User: The target is a DUF3969 family protein from Deinococcus pimensis: MTENVRMTLDMDVKSNETVLLTLLLGLLDVVERGVVHVDDAERMLLHPFRNARLAALGVRPEVLELLEASFFLGDTWRLGDASFRSTLKQLREGALMCLTAESPAPLRVRLSVEGT
The starting nanobody, numbered sequentially along its chain: EVQLVESGGGTVQPGGSLRLSCEVSGTTDGDYRAGWDRQAPGKQRELVATITFLGSKLYADSVKGRFAISRDKDKNTVYLEMNNLKPEDTAVYYCDVRYDVDDDFDYEKSWGQGTQVTVSS

Predicted complex (target, then binder):
């Protein structure tokens, strides 16, 4: 039997947005540089979040739209380099705008690690 | 396990229209992202259209304005309406879905058997 390690982040909604946007920005950078293939990025973070659950938790609509658009990244890669690069730029700019629209506040995040 | 059945292909004259259907069965947890690919003889499979969980849509430039993807969640069916068909649209069209699996760090992809579309005089 393969063992998994579970890592859980407990955080309030504002911390959730900041952490998600930061992870997205990091992932976009490594995908752009060819360090992580877009298919693997989809498995890590860009696969469909259950946006209804995030909306119920109070995540801003603009963040939800950005996360949904990031799921197209693999599709835009299949459409060609120009489409892929344009989408990367738009996602990066959108994520930065979402982050800079908020005053920085201390993150309220707890990381838990357990075996599963 | 997800099963996909495509239908609606056929032979039409240039300028004609077809509506492809993809019936999705066996989904376990709700929403899925769906799309249509096509593969012409001697060419690589290419993305035609995709639709997300929330209904956002993406099209290849070659079909934009002529094709429309949609879905009916009540019938669990994805559609591709193809208008103003051209000979270069001749291909086998495949439906695909991506759906979340609760017990995994990934999601599954499933593909249908394909349906032939032929556009000829």
């Amino acid at each position: 039997m393969t063992e998994n390690v579970r890592m859980t982040l407990d955080m309030d909604v504002k911390s959730n947005e900041t952490v998600l946007l930061t992870l997205l920005l990091g992932l976009l950078d490594v995908v752009e540089r060819g360090v992580v293939h877009v298919d693997d990025a989809e498995r890590m973070l860009l696969h469909p979040f259950r946006n209804a659950r995030l909306a119920a938790l109070g995540v801003r609509p603009e963040v939800l739209e950005l996360l949904e658009a990031s799921f197209f990244l693999g599709d835009t890669w299949r459409l060609g380099d120009a489409s892929f690069r344009s989408t990367l730029k738009q996602l990066r700019e959108g994520a930065l705008m979402c982050l800079t629209a908020e005053s920085p506040a201390p993150l309220r995040v707890r990381l838990s690690v357990e075996g599963t | 396990e997800v099963q996909l059945v495509e239908s609606g292909g056929g032979t039409v004259q240039p300028g004609g229209s077809l509506r492809l259907s993809c019936e999705v069965s066996g989904t376990t947890d709700g929403d899925y992202r769906a799309g249509w690919d096509r593969q012409a003889p001697g060419k690589q499979r290419e993305l035609v259209a995709t639709i997300t969980f929330l209904g956002s849509k993406l099209y290849a430039d070659s079909v934009k304005g002529r094709f429309a993807i949609s879905r009916d969640k009540d019938k669990n069916t994805v559609y591709l309406e193809m208008n103003n068909l051209k000979p270069e649209d001749t291909a086998v069209y495949y439906c695909d879905v991506r759906y979340d699996v609760d017990d995994d760090f990934d999601y599954e992809k499933s593909w249908g058997q394909g349906t032939q579309v032929t556009v000829s005089s």
Where does it sit?

Advisor: On a mostly helical surface, where target Phe71 and Phe72 lie among charged residues such as Glu42, Arg43, Glu68, Asp75 and Arg78. All structures and binding effects here are computed, not measured.

User: Do glycine in place of Asp100 and leucine in place of Tyr107, both in CDR3, improve affinity?

Advisor: No, predicted affinity is about equal. Position 100 only grazes target His47 either way. Leucine keeps tyrosine's contact with His47 but loses target Pro48 and the hydrogen bond to Glu42, apparently at little cost.

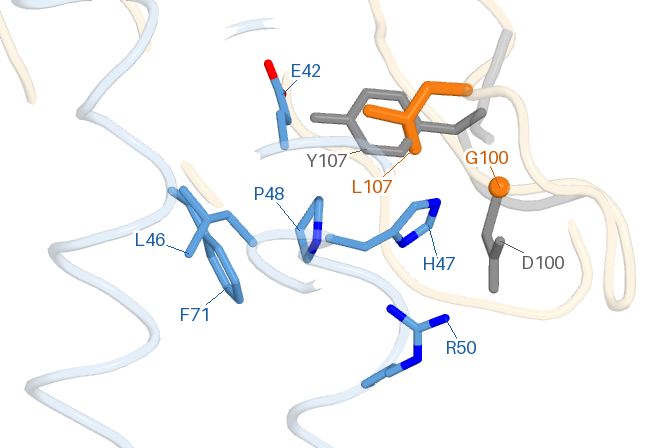
Leu107 and Gly100 near target Glu42, His47 and Pro48, with old side chains gray, new ones orange and target residues blue. The close-ups each come from a single predicted structure, whose polar contacts are dashed; the text goes by what most predictions agree on, which may be fewer bonds.

User: True or false: glycine in place of CDR3's Arg98 boosts affinity.

Advisor: False; modelled affinity stays level. Salt bridges to target Glu42 and Asp75 vanish, but so does likely repulsion from target Arg78. Binder Lys109 takes over Glu42, perhaps compensating.

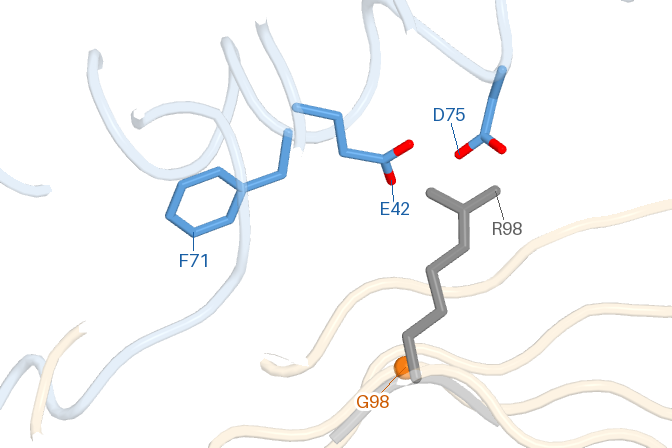
Gly98 with target Glu42, Phe71 and Asp75.

User: Does glycine in place of CDR3's Asp104 push affinity up or down?

Advisor: Up, by prediction, so this becomes the baseline. Aspartate had no lasting contact, whereas glycine's backbone hydrogen-bonds to target His47 and Arg50. Its flexibility may let the loop settle closer.

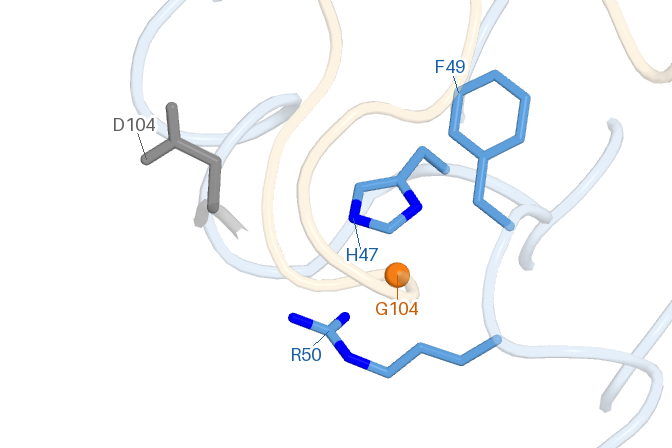
Gly104 near target His47, Phe49 and Arg50, with the old binder overlaid on the new pose.

User: Does serine in place of that Gly104 beat the baseline?

Advisor: No, expected affinity is poorer. Both backbone hydrogen bonds disappear. Like aspartate, serine makes no lasting contact, suggesting this loop shape needs glycine.

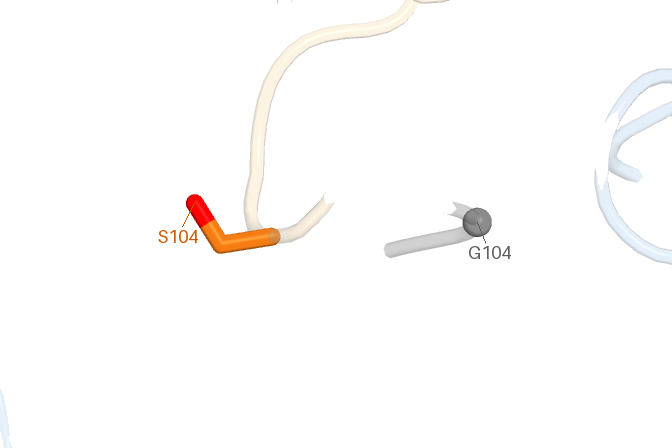
Ser104, with the old binder overlaid on the new pose.

User: True or false: aspartate in place of CDR2's Tyr59 raises affinity.

Advisor: False; predicted affinity holds steady. Either residue merely brushes target Leu79.

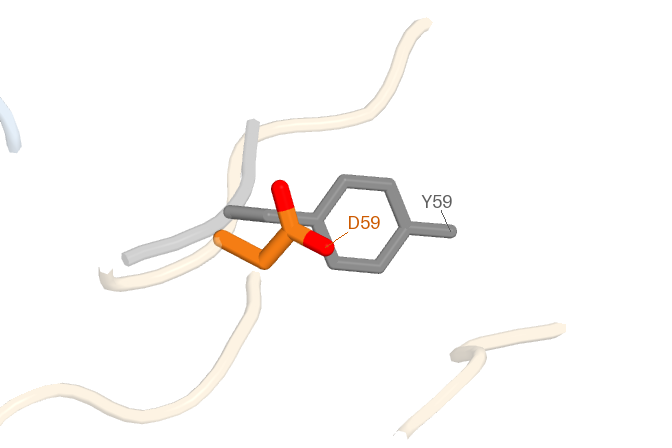
Aspartate in place of Tyr59.

User: Up or down with aspartate in place of Leu54 and tyrosine in place of Leu58 in CDR2, plus lysine in place of Arg98 and proline in place of Asp106 in CDR3?

Advisor: Far down, with no reliable pose predicted. Leu54 lay against target Glu68, which could repel aspartate, and Leu58 against Phe72, Asp75 and Leu79. Arg98 and Asp106 paired with target Asp75 and Arg43. No single substitution can be blamed.

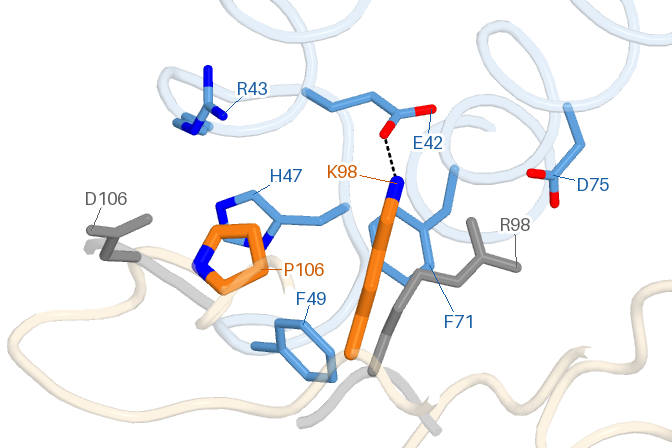
Lys98 and Pro106 with target Arg43, Phe71 and Asp75.

User: Does glycine in place of CDR3's Asp103 improve affinity?

Advisor: No, computed affinity is similar. A backbone hydrogen bond to target Arg53 replaces a salt bridge to it, seemingly an even trade.

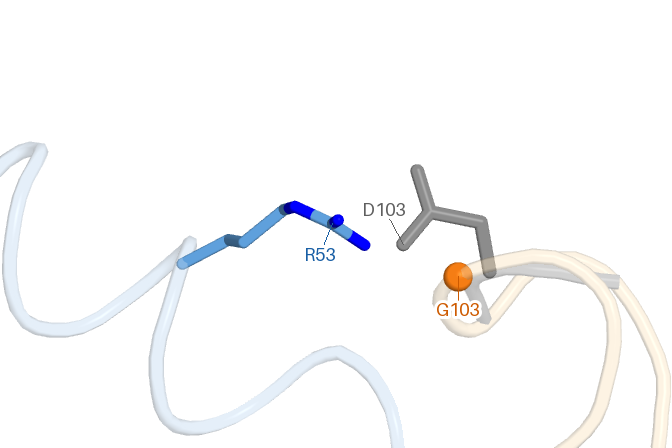
Gly103 with target Arg53.

User: True or false: glutamate in place of Tyr107 strengthens binding.

Advisor: False; modelled affinity stays level. Tyrosine rests against target Glu42, Arg43, Phe49 and Phe71. Glutamate gives that up for a salt bridge to target Arg50, which may offset the loss.

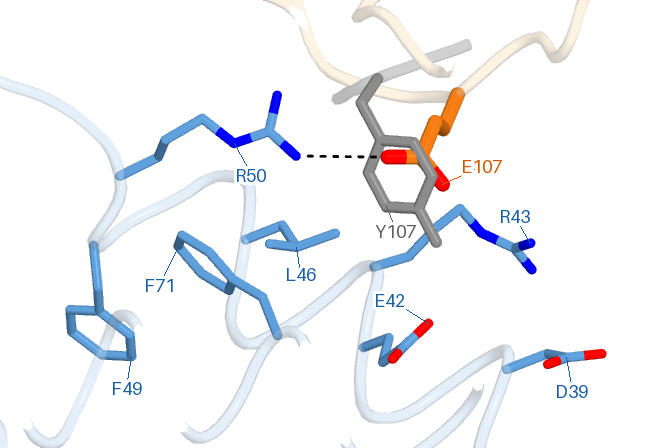
Glu107 with target Glu42, Arg43, Phe49 and Arg50.

User: Which way does phenylalanine in place of Tyr107 move affinity?

Advisor: Neither way, the prediction suggests. The ring keeps its contacts, and the lost hydrogen bond to target Glu42 appears dispensable.

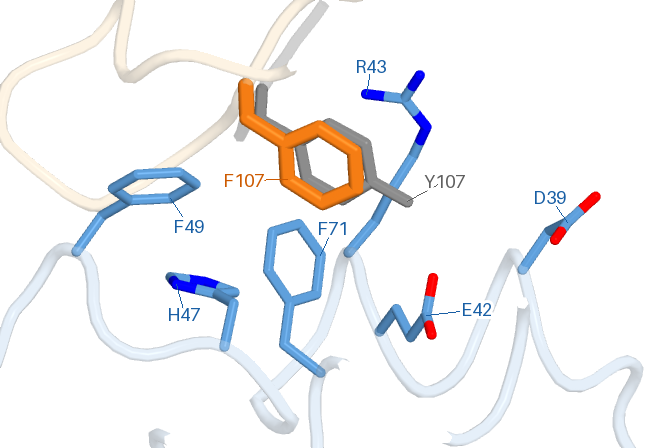
Phe107 with target Glu42, Arg43, Phe49 and Phe71.

User: Does glycine in place of Leu54, together with phenylalanine in place of Tyr107, help?

Advisor: No, expected affinity is about equal. Phenylalanine behaves as before, and glycine gives up most contact with target Glu68, so leucine's side chain seems to add little.

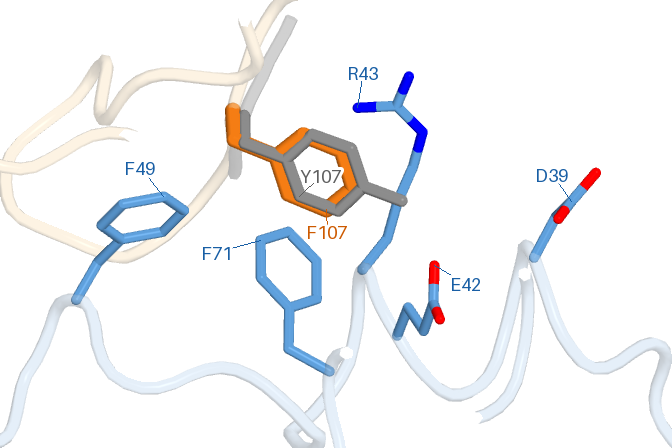
Phe107 beside target Arg43, Phe49 and Phe71.

User: True or false: leucine in place of Thr50 and glutamine in place of Leu58, both in CDR2, boost affinity.

Advisor: False; predicted affinity falls sharply, and no dependable pose emerges. Both original residues touch target Phe72 and Asp75, and threonine hydrogen-bonds to Asp75. Leucine may crowd this patch or glutamine may be too polar; this step cannot separate them.

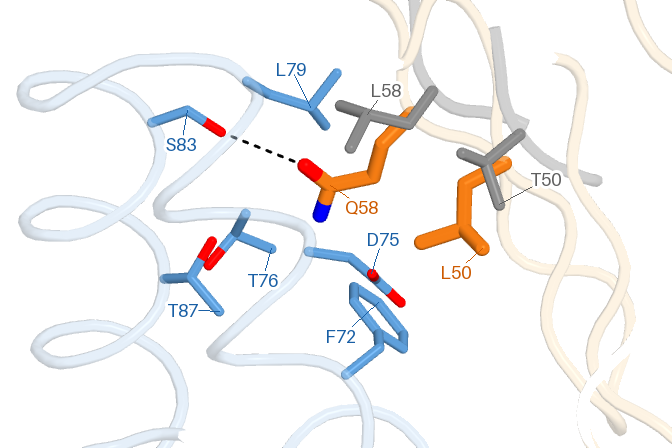
Leu50 and Gln58 with target Phe72, Asp75 and Leu79.

User: Up or down with glycine in place of Leu54 and aspartate in place of CDR3's Phe105?

Advisor: Up in the model, and both join the baseline. Phenylalanine only skimmed target Arg43 and Arg50. Aspartate forms salt bridges with target Arg50 and Arg53, plus a backbone hydrogen bond to Arg50. Gly54 has no lasting contact and looked neutral earlier, so the new charge pairing probably explains the gain.

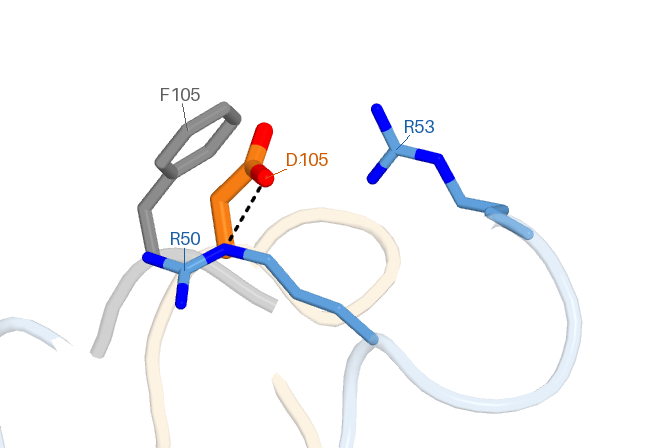
Asp105 with target Arg50 and Arg53.

User: Does affinity improve with lysine in place of CDR1's Arg33, threonine in place of CDR2's Lys57, isoleucine in place of Arg98 and proline in place of Asp100?

Advisor: Yes, predicted affinity is better, and all four carry forward. Lysine keeps the salt bridge to target Asp75 and the hydrogen bond to Phe71's backbone. Isoleucine drops its predecessor's bridge to Asp75 and nestles against target Phe49 and Phe71, plausible partners for a hydrophobic side chain. Position 100 still meets Phe49, and 57 still grazes Phe72. The credit cannot be divided.

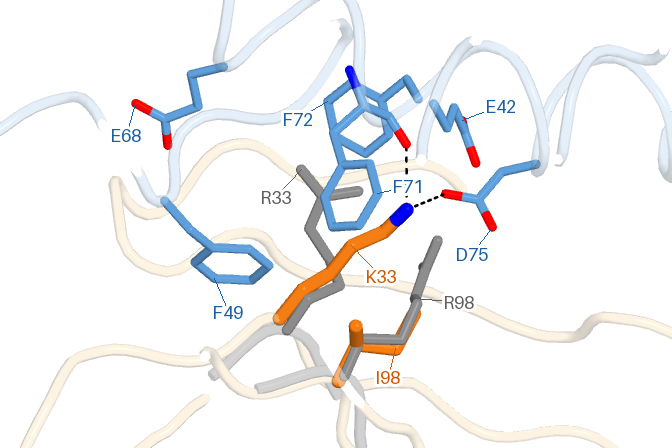
Lys33 and Ile98 with target Phe49, Phe71 and Asp75.

User: True or false: tyrosine in place of CDR2's Ser56 and serine in place of Asp103 raise affinity.

Advisor: False; computed affinity stays level. Tyrosine reaches target Glu68 as well as Phe72. Serine makes less contact with target Arg53 but keeps the backbone hydrogen bond, which needs no particular side chain.

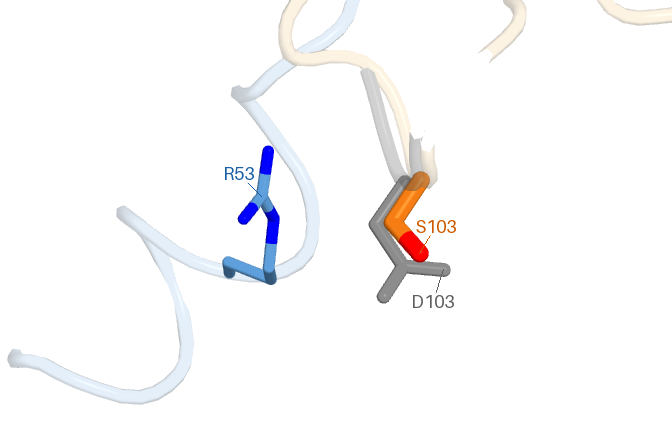
Ser103 with target Arg53.

User: Which way does serine in place of CDR1's Gly30 move affinity?

Advisor: Neither way, by prediction. Neither residue makes lasting contact with the target.

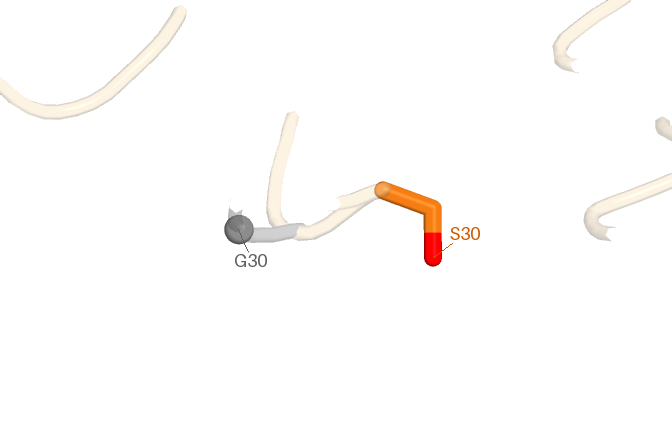
Ser30, with the old binder overlaid on the new pose.

User: Does binding improve with tryptophan in place of CDR1's Tyr32, serine in place of Thr50, valine in place of CDR3's Tyr99 and tyrosine in place of Asp105?

Advisor: No, modelled affinity is poorer. Positions 32 and 99 lose faint contact with target Phe49. Serine hydrogen-bonds to target Asp75 but loses threonine's snug fit there and against Phe72. Tyr105 forfeits the salt bridges to target Arg50 and Arg53, a plausible but unisolated cause.

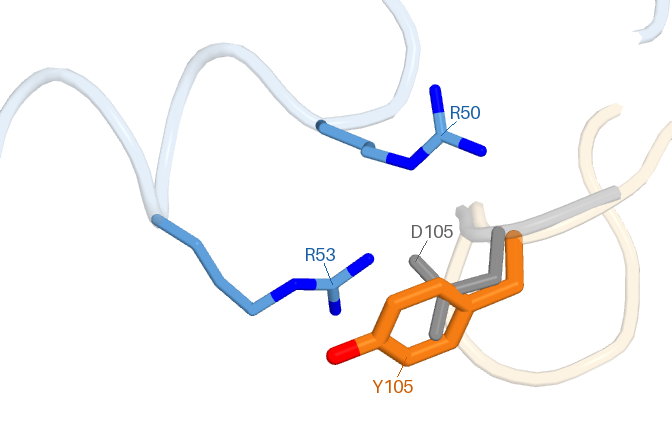
Tyr105 with target Arg50 and Arg53.

User: True or false: threonine in place of Ser56 and phenylalanine in place of Tyr99 boost affinity.

Advisor: False; expected affinity is about unchanged. These conservative substitutions preserve contact with target Phe72 at position 56 and a light touch on Phe49 at 99.

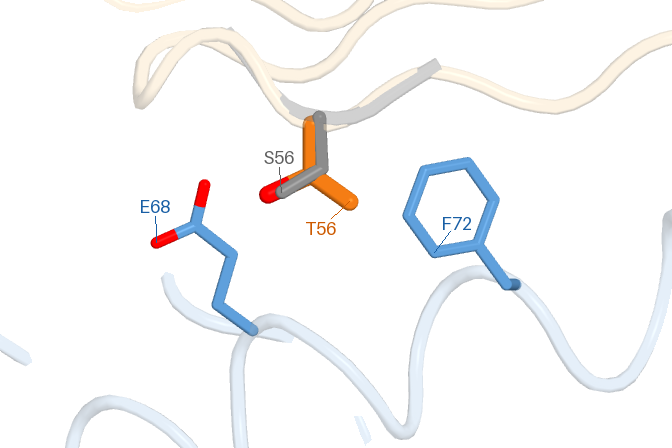
Thr56 with target Glu68 and Phe72.

User: Up or down with leucine in place of Asp105 and tryptophan in place of Tyr107?

Advisor: Down, by prediction. Tryptophan keeps tyrosine's contacts except a hydrogen bond to the backbone of target Arg43. Leucine cannot form salt bridges with target Arg50 and Arg53. Since position 107 tolerated earlier substitutions, the lost charge is the likelier cause.

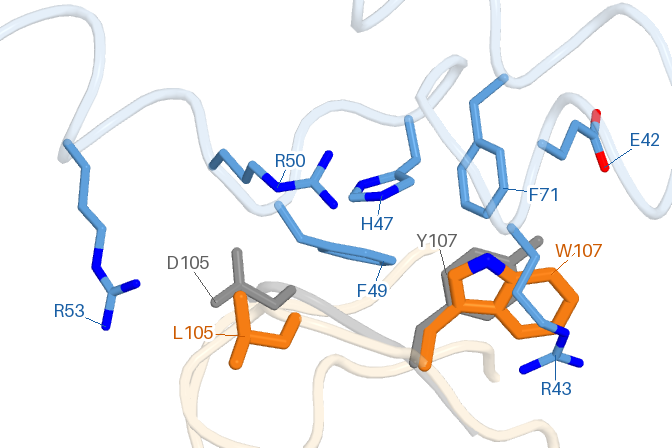
Trp107 and Leu105 with target Arg43, Phe49, Arg50 and Arg53.

User: Which design is best overall?

Advisor: The baseline carrying Lys33, Gly54, Thr57, Ile98, Pro100, Gly104 and Asp105: EVQLVESGGGTVQPGGSLRLSCEVSGTTDGDYKAGWDRQAPGKQRELVATITFGGSTLYADSVKGRFAISRDKDKNTVYLEMNNLKPEDTAVYYCDVIYPVDDGDDYEKSWGQGTQVTVSS
It is predicted to bind far better than the start, with a confidently modelled interface.

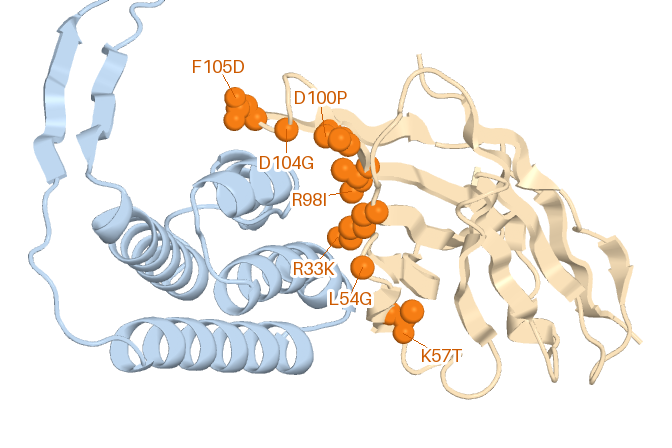
The final complex, with target pale blue, binder pale orange and side chains that differ from the start as orange spheres.

User: What does this target want from a binder?

Advisor: The predictions favor a CDR3 with flexible glycine at 104 and aspartate at 105, facing target Arg50 and Arg53. The best design also pairs Asp106 with target Arg43, Asp37 with Arg78 and Lys33 with Asp75. Nonpolar Ile98 and Pro100 meet target Phe49, with Ile98 also reaching Phe71. Thr50 and Leu58 cover the target's Phe72 and Asp75, while Thr52 hydrogen-bonds to Glu68.

Binder positions 30, 56, 59, 103 and even the well-connected 107 tolerate some variation. The predictions argue against serine or aspartate at 104, uncharged bulk at 105, and disturbing Thr50 or Leu58, though the last two warnings rest on combined substitutions.